A helical minibinder on the mixed face of TraN

The surface covered here is a patch of strands and loops that changes character from one side to the other. Its middle is nonpolar, with isoleucines and phenylalanines on neighbouring strands. Around this lie an exposed tryptophan beside lysines, an acidic loop, and a further loop carrying an arginine. The target is TraN, a protein of a Bacteroides conjugative transposon, here from Chryseobacterium. The binder is a minibinder of 81 residues, built mostly from helices. All structures and binding outcomes described here are computed predictions; none was measured in an experiment.

Target sequence: MILSSVSQPSFCQTLENNCPKSLTYFAYTLPIDGDKWYTPIKYYIQNDLIDLKIIHKEKDELFIRFKIVEKLICDFKDINNCNLKYKVLTYDEETNLYEQRVSEIEFKFSNGKGKIYIQHPNFPQIVSDATSMNESK

Starting binder sequence: MRRERYRAFSKQAQEFLEELAERYGMSEEEIREELREEYSSPDEFEAIMESPSGSRVDRIFAALNIIEALAYLGARLEERR

Two binder helices do most of the work in the starting model. On helix 1, F16, L20 and R23 rest against the target's W37, while E19 forms a salt bridge with the target's K57. On helix 4, F61 sits among the target's F66, T90, I118, H120 and F123, and I60, L64 and N65 lie along the target's I64 and I126. At the start of that helix, R56 pairs with the target's E93 and E94, and D58 with its R101. Helix 3 adds E44 and I48 against the target's P124. Each variant below is compared with the reference, which is the starting design until a variant is predicted to improve on it and takes its place.

The first variant carries the mutations A8L and L20Q, both on helix 1. A8 has no steady contact with the target, whereas L20 lies against the target's W37. The modelled interaction gets weaker, and the reference stays. Q20 loses W37, and the binder's F16 loses it too; L8 finds no partner. A likely reason is that a polar amide suits the broad aromatic face of W37 less well than leucine does, though the two mutations were not separated.

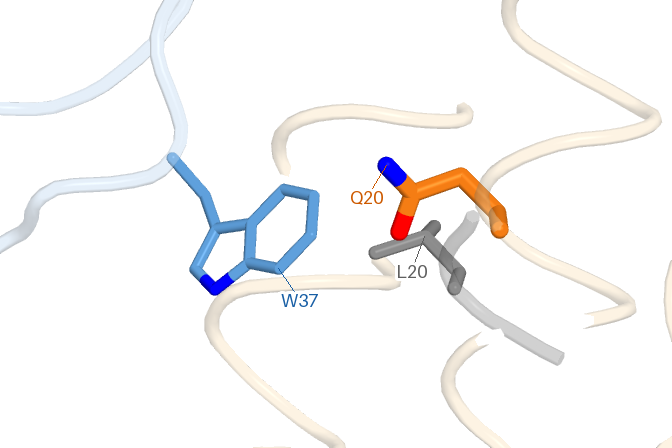
L20Q beside the target's W37, with the old side chain in gray, the new one in orange and the target's residue in blue. Throughout, dashed lines are the polar contacts of just the one model drawn; only those that persist from model to model count as bonds in the text.

The next variant combines E68G and Y72H on helix 4. E68 lies against the target's I126 and hydrogen-bonds to S128, and Y72 hydrogen-bonds to the backbone of V127. The pair is predicted to be tolerated, with no real change, so the reference is kept. Neither G68 nor H72 holds a steady contact, which suggests that the original contacts at this edge contribute little to the predicted affinity.

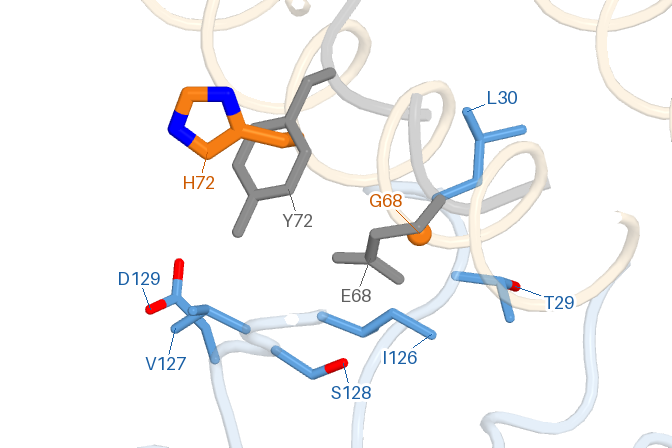
E68G and Y72H near the target's T29, L30, I126, V127, S128 and D129.

Now E19D on helix 1 is joined by F61N on helix 4. E19 holds the salt bridge with the target's K57, and F61 fills the nonpolar pocket around F66, T90, I118, H120 and F123. This pair is predicted to be severely damaging, and the reference is unchanged. D19 makes only marginal contact with Y38 and H56, N61 keeps only F123, and the whole binder shifts in the model, with F16 and L20 leaving W37. Placing a polar amide among mostly nonpolar side chains is a plausible cause, but the shortened acid at 19 may share the blame.

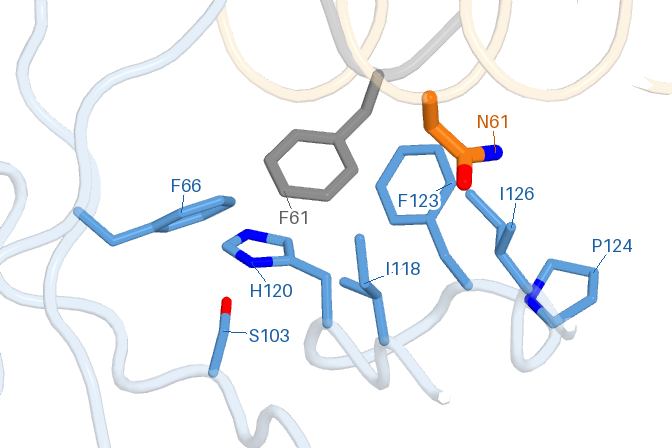
F61N among the target's F66, S103, I118, H120, F123, P124 and I126.

Two helix 1 mutations follow, R3K and Q12L. R3 has no steady partner, and Q12 touches the target's H56. Predicted affinity is essentially unchanged, and the reference remains. L12 reaches I54, H56 and E61, while the binder's E15 now sits near the like-charged E61. The extra nonpolar contact may be offset by that repulsion.

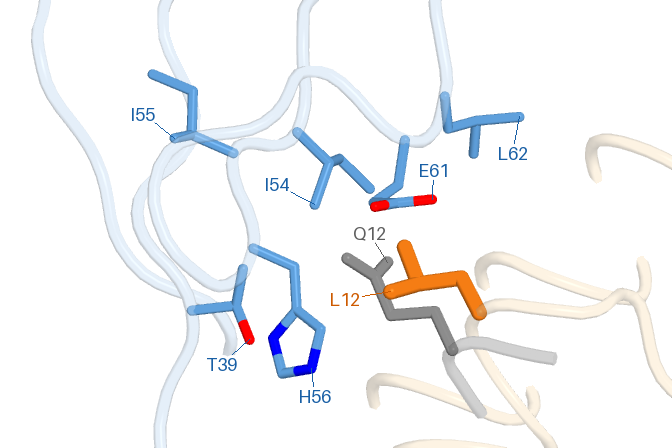
Q12L near the target's T39, I54, I55, H56, E61 and L62.

R3V comes together with R56Q. R3 again has no steady partner, while R56, at the start of helix 4, forms a salt bridge with the target's E93 and lies against E94. The modelled interface neither improves nor deteriorates, and the reference holds. Q56 still touches E93 and E94 and hydrogen-bonds to the backbone of E93, which may make up for the lost charge pairing.

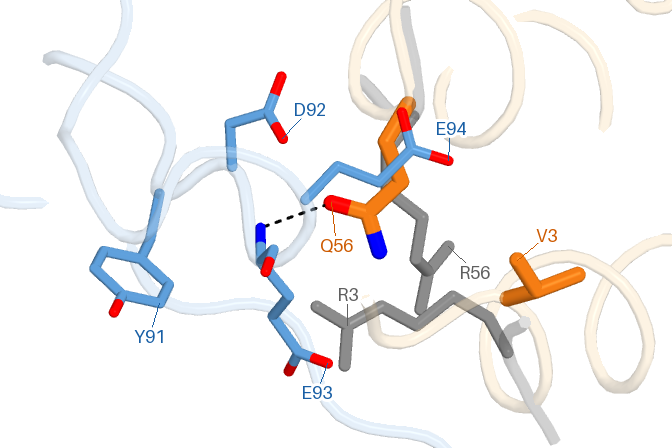
R56Q and R3V, with the target's Y91, D92, E93 and E94.

The next pair is Y6A on helix 1 and E68V on helix 4. Y6 has no steady contact with the target; E68 touches I126 and hydrogen-bonds to S128. The modelled interaction gets stronger, and this variant becomes the new reference, with A6 and V68 carried forward. V68 keeps I126 and gives up S128, while the binder's Y72 now hydrogen-bonds to the backbone of D129. A nonpolar side chain is a natural match for isoleucine, but the gain belongs to the pair, and the contacts say nothing about what A6 contributes.

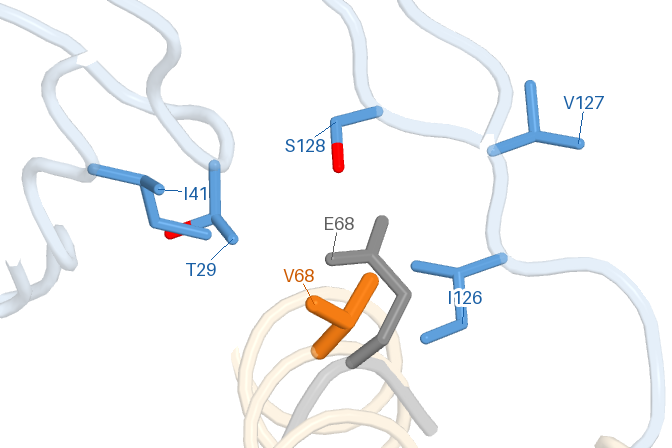
E68V near the target's T29, I41, I126, V127 and S128.

On this new reference, A62V and Y72W are made on helix 4. A62 lies against the target's F123, and Y72 hydrogen-bonds to D129, through both its side chain and its backbone. The change is predicted to be tolerated, leaving the reference in place. V62 stays on F123, and W72 touches V127 and D129 and hydrogen-bonds to the backbone of V127. One large aromatic residue apparently substitutes for another here, even though F16 loses W37 and S55 loses its hydrogen bond to R101.

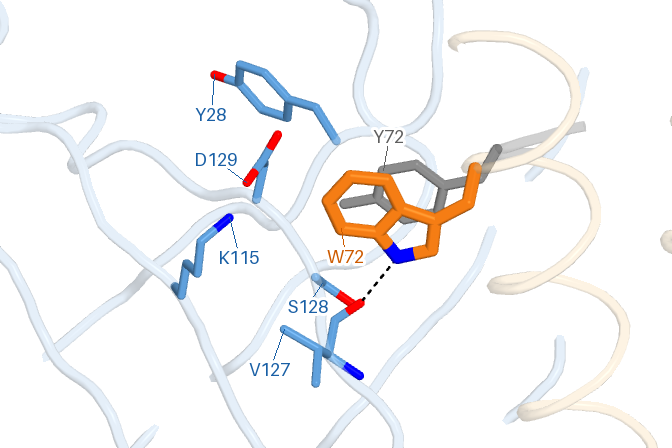
Y72W near the target's Y28, K115, V127, S128 and D129.

A71L and Y72H then change two neighbours near the end of helix 4. A71 touches the target's T29, and Y72 makes the hydrogen bonds to D129 just described. Predicted affinity is about level with the reference, which is retained. L71 reaches Y28, T39 and I41, and H72 moves onto Y28. New nonpolar contact from leucine may balance the lost hydrogen bonds.

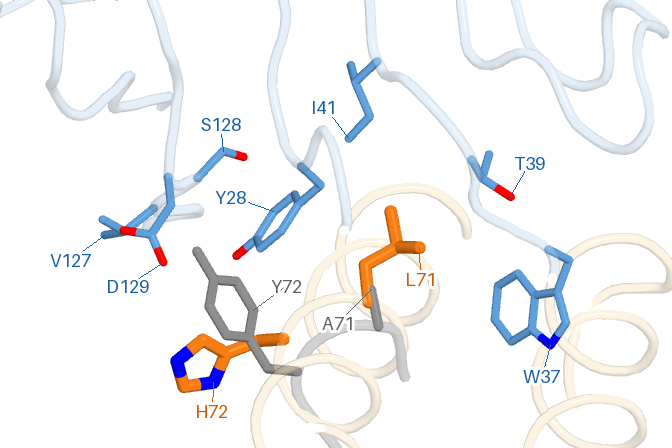
A71L and Y72H near the target's Y28, W37, T39, I41, V127, S128 and D129.

E19Y on helix 1 is paired with E44K on helix 3. E19 forms a salt bridge with the target's K57 and a hydrogen bond to H56; E44 lies against P124. The pair is predicted to destabilize the complex, and the reference stands. Y19 turns to W37, but L20 loses that tryptophan and F16 loses T39 and H56, while K44 stays on P124. Losing the acid opposite K57 is a likely contributor, though the lysine at 44 cannot be excluded.

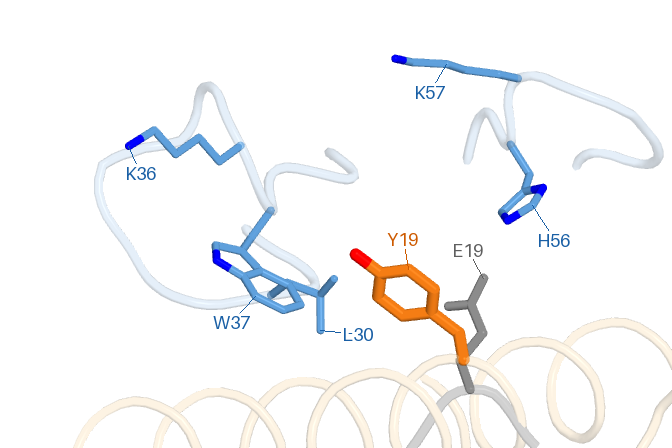
E19Y near the target's L30, K36, W37, H56 and K57.

Helix 4 next takes F61T and L70H. F61 occupies the pocket formed by the target's F66, T90, I118, H120 and F123, and L70 makes only slight contact with W37. The modelled interface deteriorates sharply, so the reference is kept. T61 reaches only H120 and F123, and H70 remains marginal, adding a faint contact with L30. As with asparagine, a polar group in this largely nonpolar pocket is the probable problem, although L70H was changed at the same time.

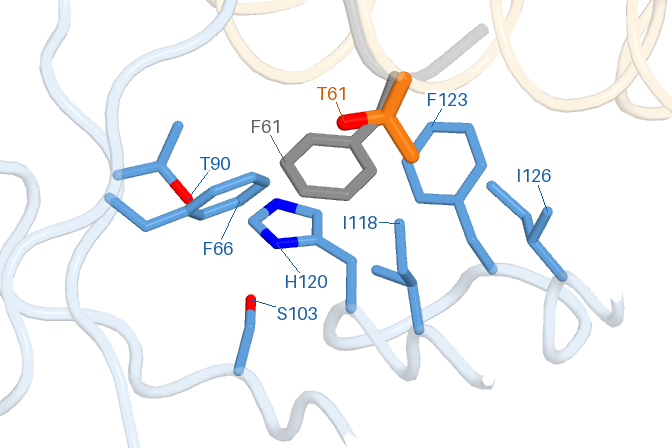
F61T among the target's F66, T90, S103, I118, H120, F123 and I126.

Two prolines are introduced together on helix 4, V57P and F61P. V57 contacts the target's T90, D92 and E99, and F61 fills its usual pocket. The result is predicted to be strongly damaging, with no change of reference. The model cannot place either proline's contacts reliably. Proline disrupts helices, so the damage may come from the helix itself as well as from the lost side chains.

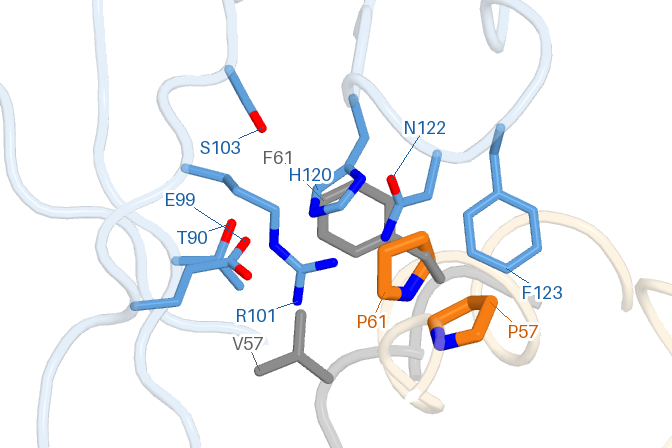
F61P and V57P near the target's T90, E99, R101, S103, H120, N122 and F123.

R23E and R56E each replace an arginine with a glutamate. R23, on helix 1, makes only slight contact with the target's K36, while R56 forms the salt bridge with E93 and lies against E94. This pair is predicted to be advantageous and becomes the new reference, so E23 and E56 are carried forward. E23 forms a salt bridge with K36 and touches W37, a sensible exchange of like charge for opposite charge. E56 is harder to explain: it sits near the acidic D92 and E93, yet hydrogen-bonds to the backbone of E93 and E94. Elsewhere, R3 now touches E94, and R5 hydrogen-bonds to the backbone of F63 and Y91. The separate shares of the two mutations are unknown.

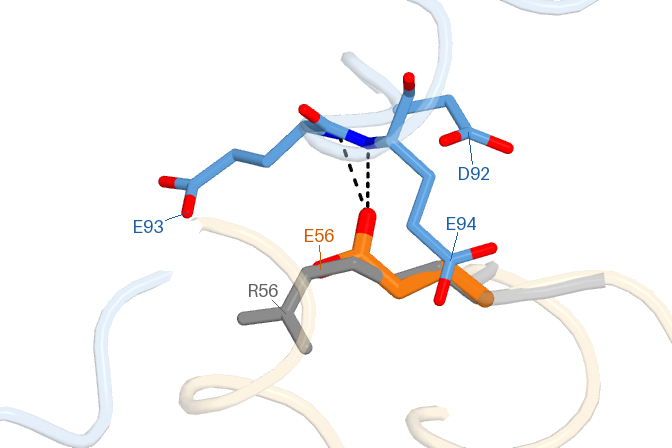
R56E near the target's D92, E93 and E94.

Against this reference, R5Q and F9L alter helix 1. R5 forms a salt bridge with the target's E93 and hydrogen bonds to the backbone of F63 and Y91, and F9 lies on L62, F63 and I64. The pair is predicted to be tolerated, and the reference is unchanged. Q5 makes only faint contacts and L9 keeps just L62, while A8 picks up L62. The contacts look poorer, and they do not explain why the prediction holds steady.

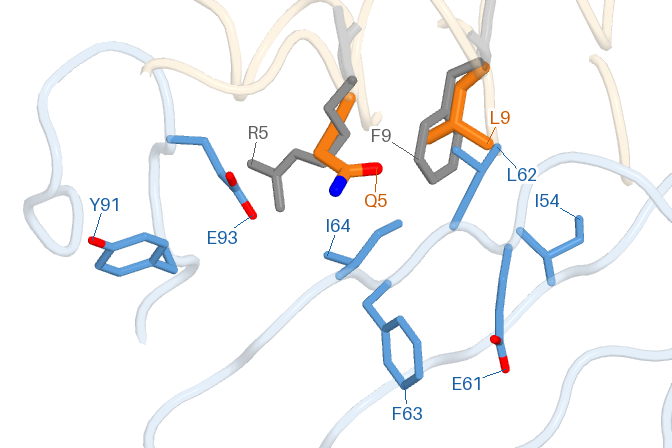
R5Q and F9L near the target's I54, E61, L62, F63, I64, Y91 and E93.

F61A and A75I trade size between two positions on helix 4. F61 touches the target's F66, I118, H120 and F123; A75 grazes L30, P31, D35 and W37. The modelled interaction is neither stronger nor weaker, and the reference remains. A61 keeps H120 and F123, and I75 settles on L30 and P31. Alanine is small but nonpolar, so it may suit the pocket better than asparagine or threonine; the new isoleucine may also compensate.

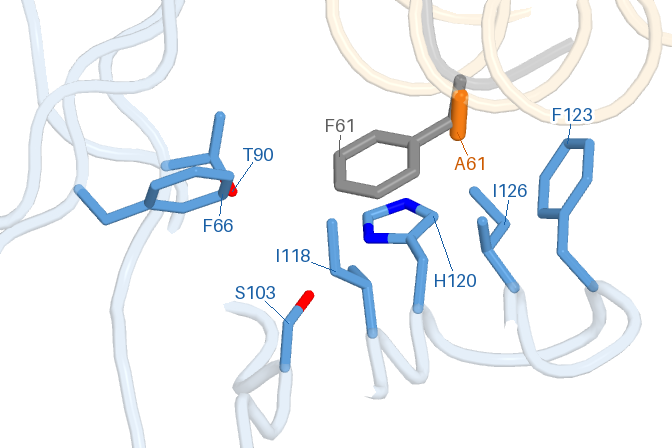
F61A near the target's F66, T90, S103, I118, H120, F123 and I126.

E23D on helix 1 comes with I48L on helix 3. E23 pairs with the target's K36 and touches W37, and I48 lies against F123. Predicted affinity barely moves, and the reference is kept. D23 retains both K36 and W37, and L48 retains F123. Each mutation preserves the charge or nonpolar character of its position, which fits the steady outcome.

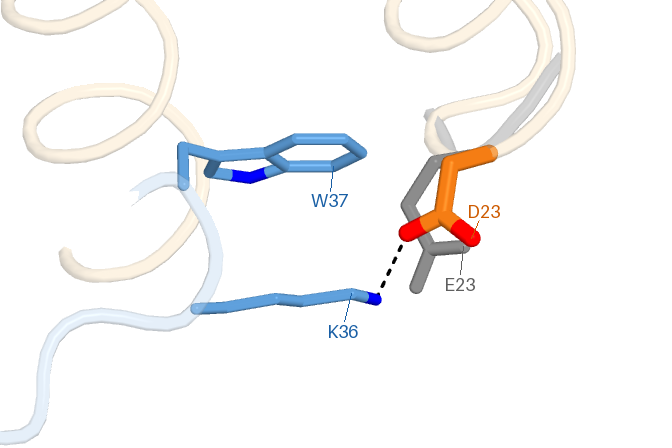
E23D near the target's K36 and W37.

R5Q returns, this time with A8L. R5 makes the same contacts with E93, F63 and Y91 as before, and A8 only grazes L62. The complex is predicted to be about as stable as the reference, which stays. Q5 hydrogen-bonds to the backbone of F63, L8 adds no more than a slight touch on D60, and R3 loses E94. The retained hydrogen bond may help the position do without its charge.

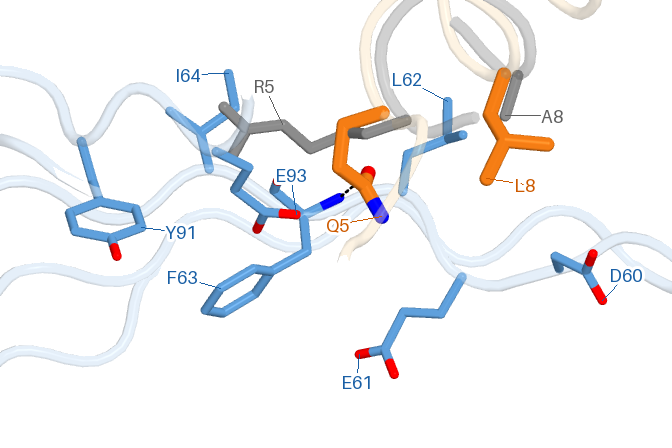
R5Q and A8L near the target's D60, E61, L62, F63, I64, Y91 and E93.

R3K and Y24F are both conservative changes on helix 1. R3 touches the target's E94, and Y24 lies on W37 and hydrogen-bonds to it. The pair is predicted to be tolerated, and the reference is not replaced. K3 barely reaches E94; F24 stays on W37 without the hydrogen bond, which suggests that the aromatic ring matters more here than the hydroxyl.

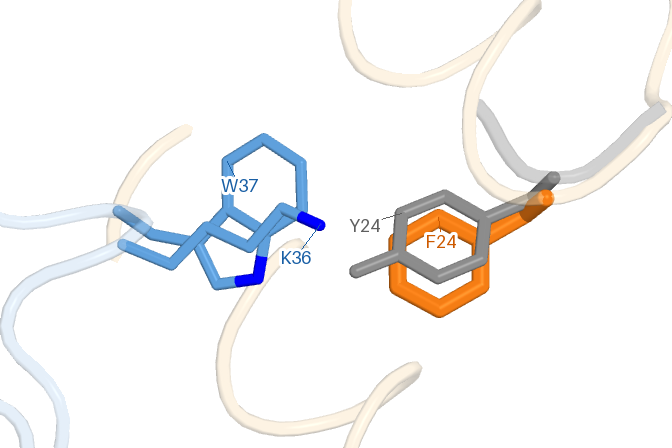
Y24F near the target's K36 and W37.

The overall best design is therefore the reference set by R23E and R56E, which also carries Y6A and E68V. Its predicted affinity is far higher than that of the starting design.

Final binder sequence: MRRERARAFSKQAQEFLEELAEEYGMSEEEIREELREEYSSPDEFEAIMESPSGSEVDRIFAALNIIVALAYLGARLEERR

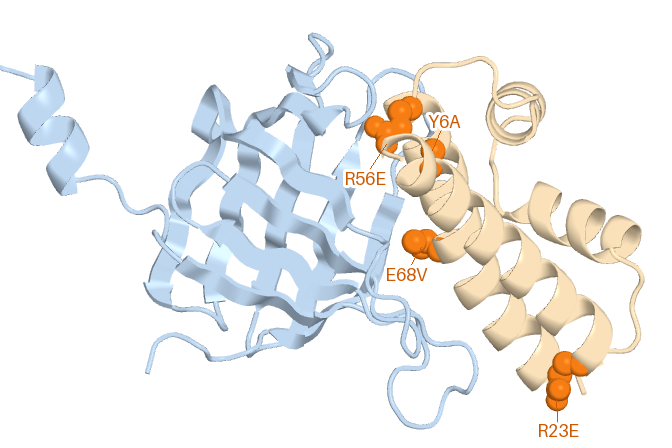
The whole final complex, with the target in pale blue, the binder in pale orange and the side chains that differ from the start as orange spheres.

What this target wants, as far as the predictions go, is a nonpolar core with charges matched around it. On helix 4, position 61 faces the pocket lined by the target's F66, I118, H120 and F123. Phenylalanine suits it; asparagine, threonine and proline all appear in strongly damaging pairs, while alanine is tolerated alongside A75I. Position 68, over the target's I126, favors valine, though that gain came with Y6A and even glycine was tolerated there.

On helix 1, the predictions favor nonpolar or aromatic side chains against the target's W37: leucine at 20, and tyrosine or phenylalanine at 24. Position 23 favors an acid opposite K36, with glutamate and aspartate performing alike. Glutamate at 19, opposite K57, is worth keeping, since both pairs that replaced it did worse, although neither isolates it.

Other positions are more forgiving. Residue 72 accepts tyrosine, histidine or tryptophan, and residues 3 and 5 tolerate loss of their arginines. At 56, glutamate belongs to the best design despite its acidic neighbours, so charge matching alone is not a sufficient guide there. The predictions advise against polar side chains in the pocket at 61, prolines within helix 4 and, with less certainty, a polar residue at 20.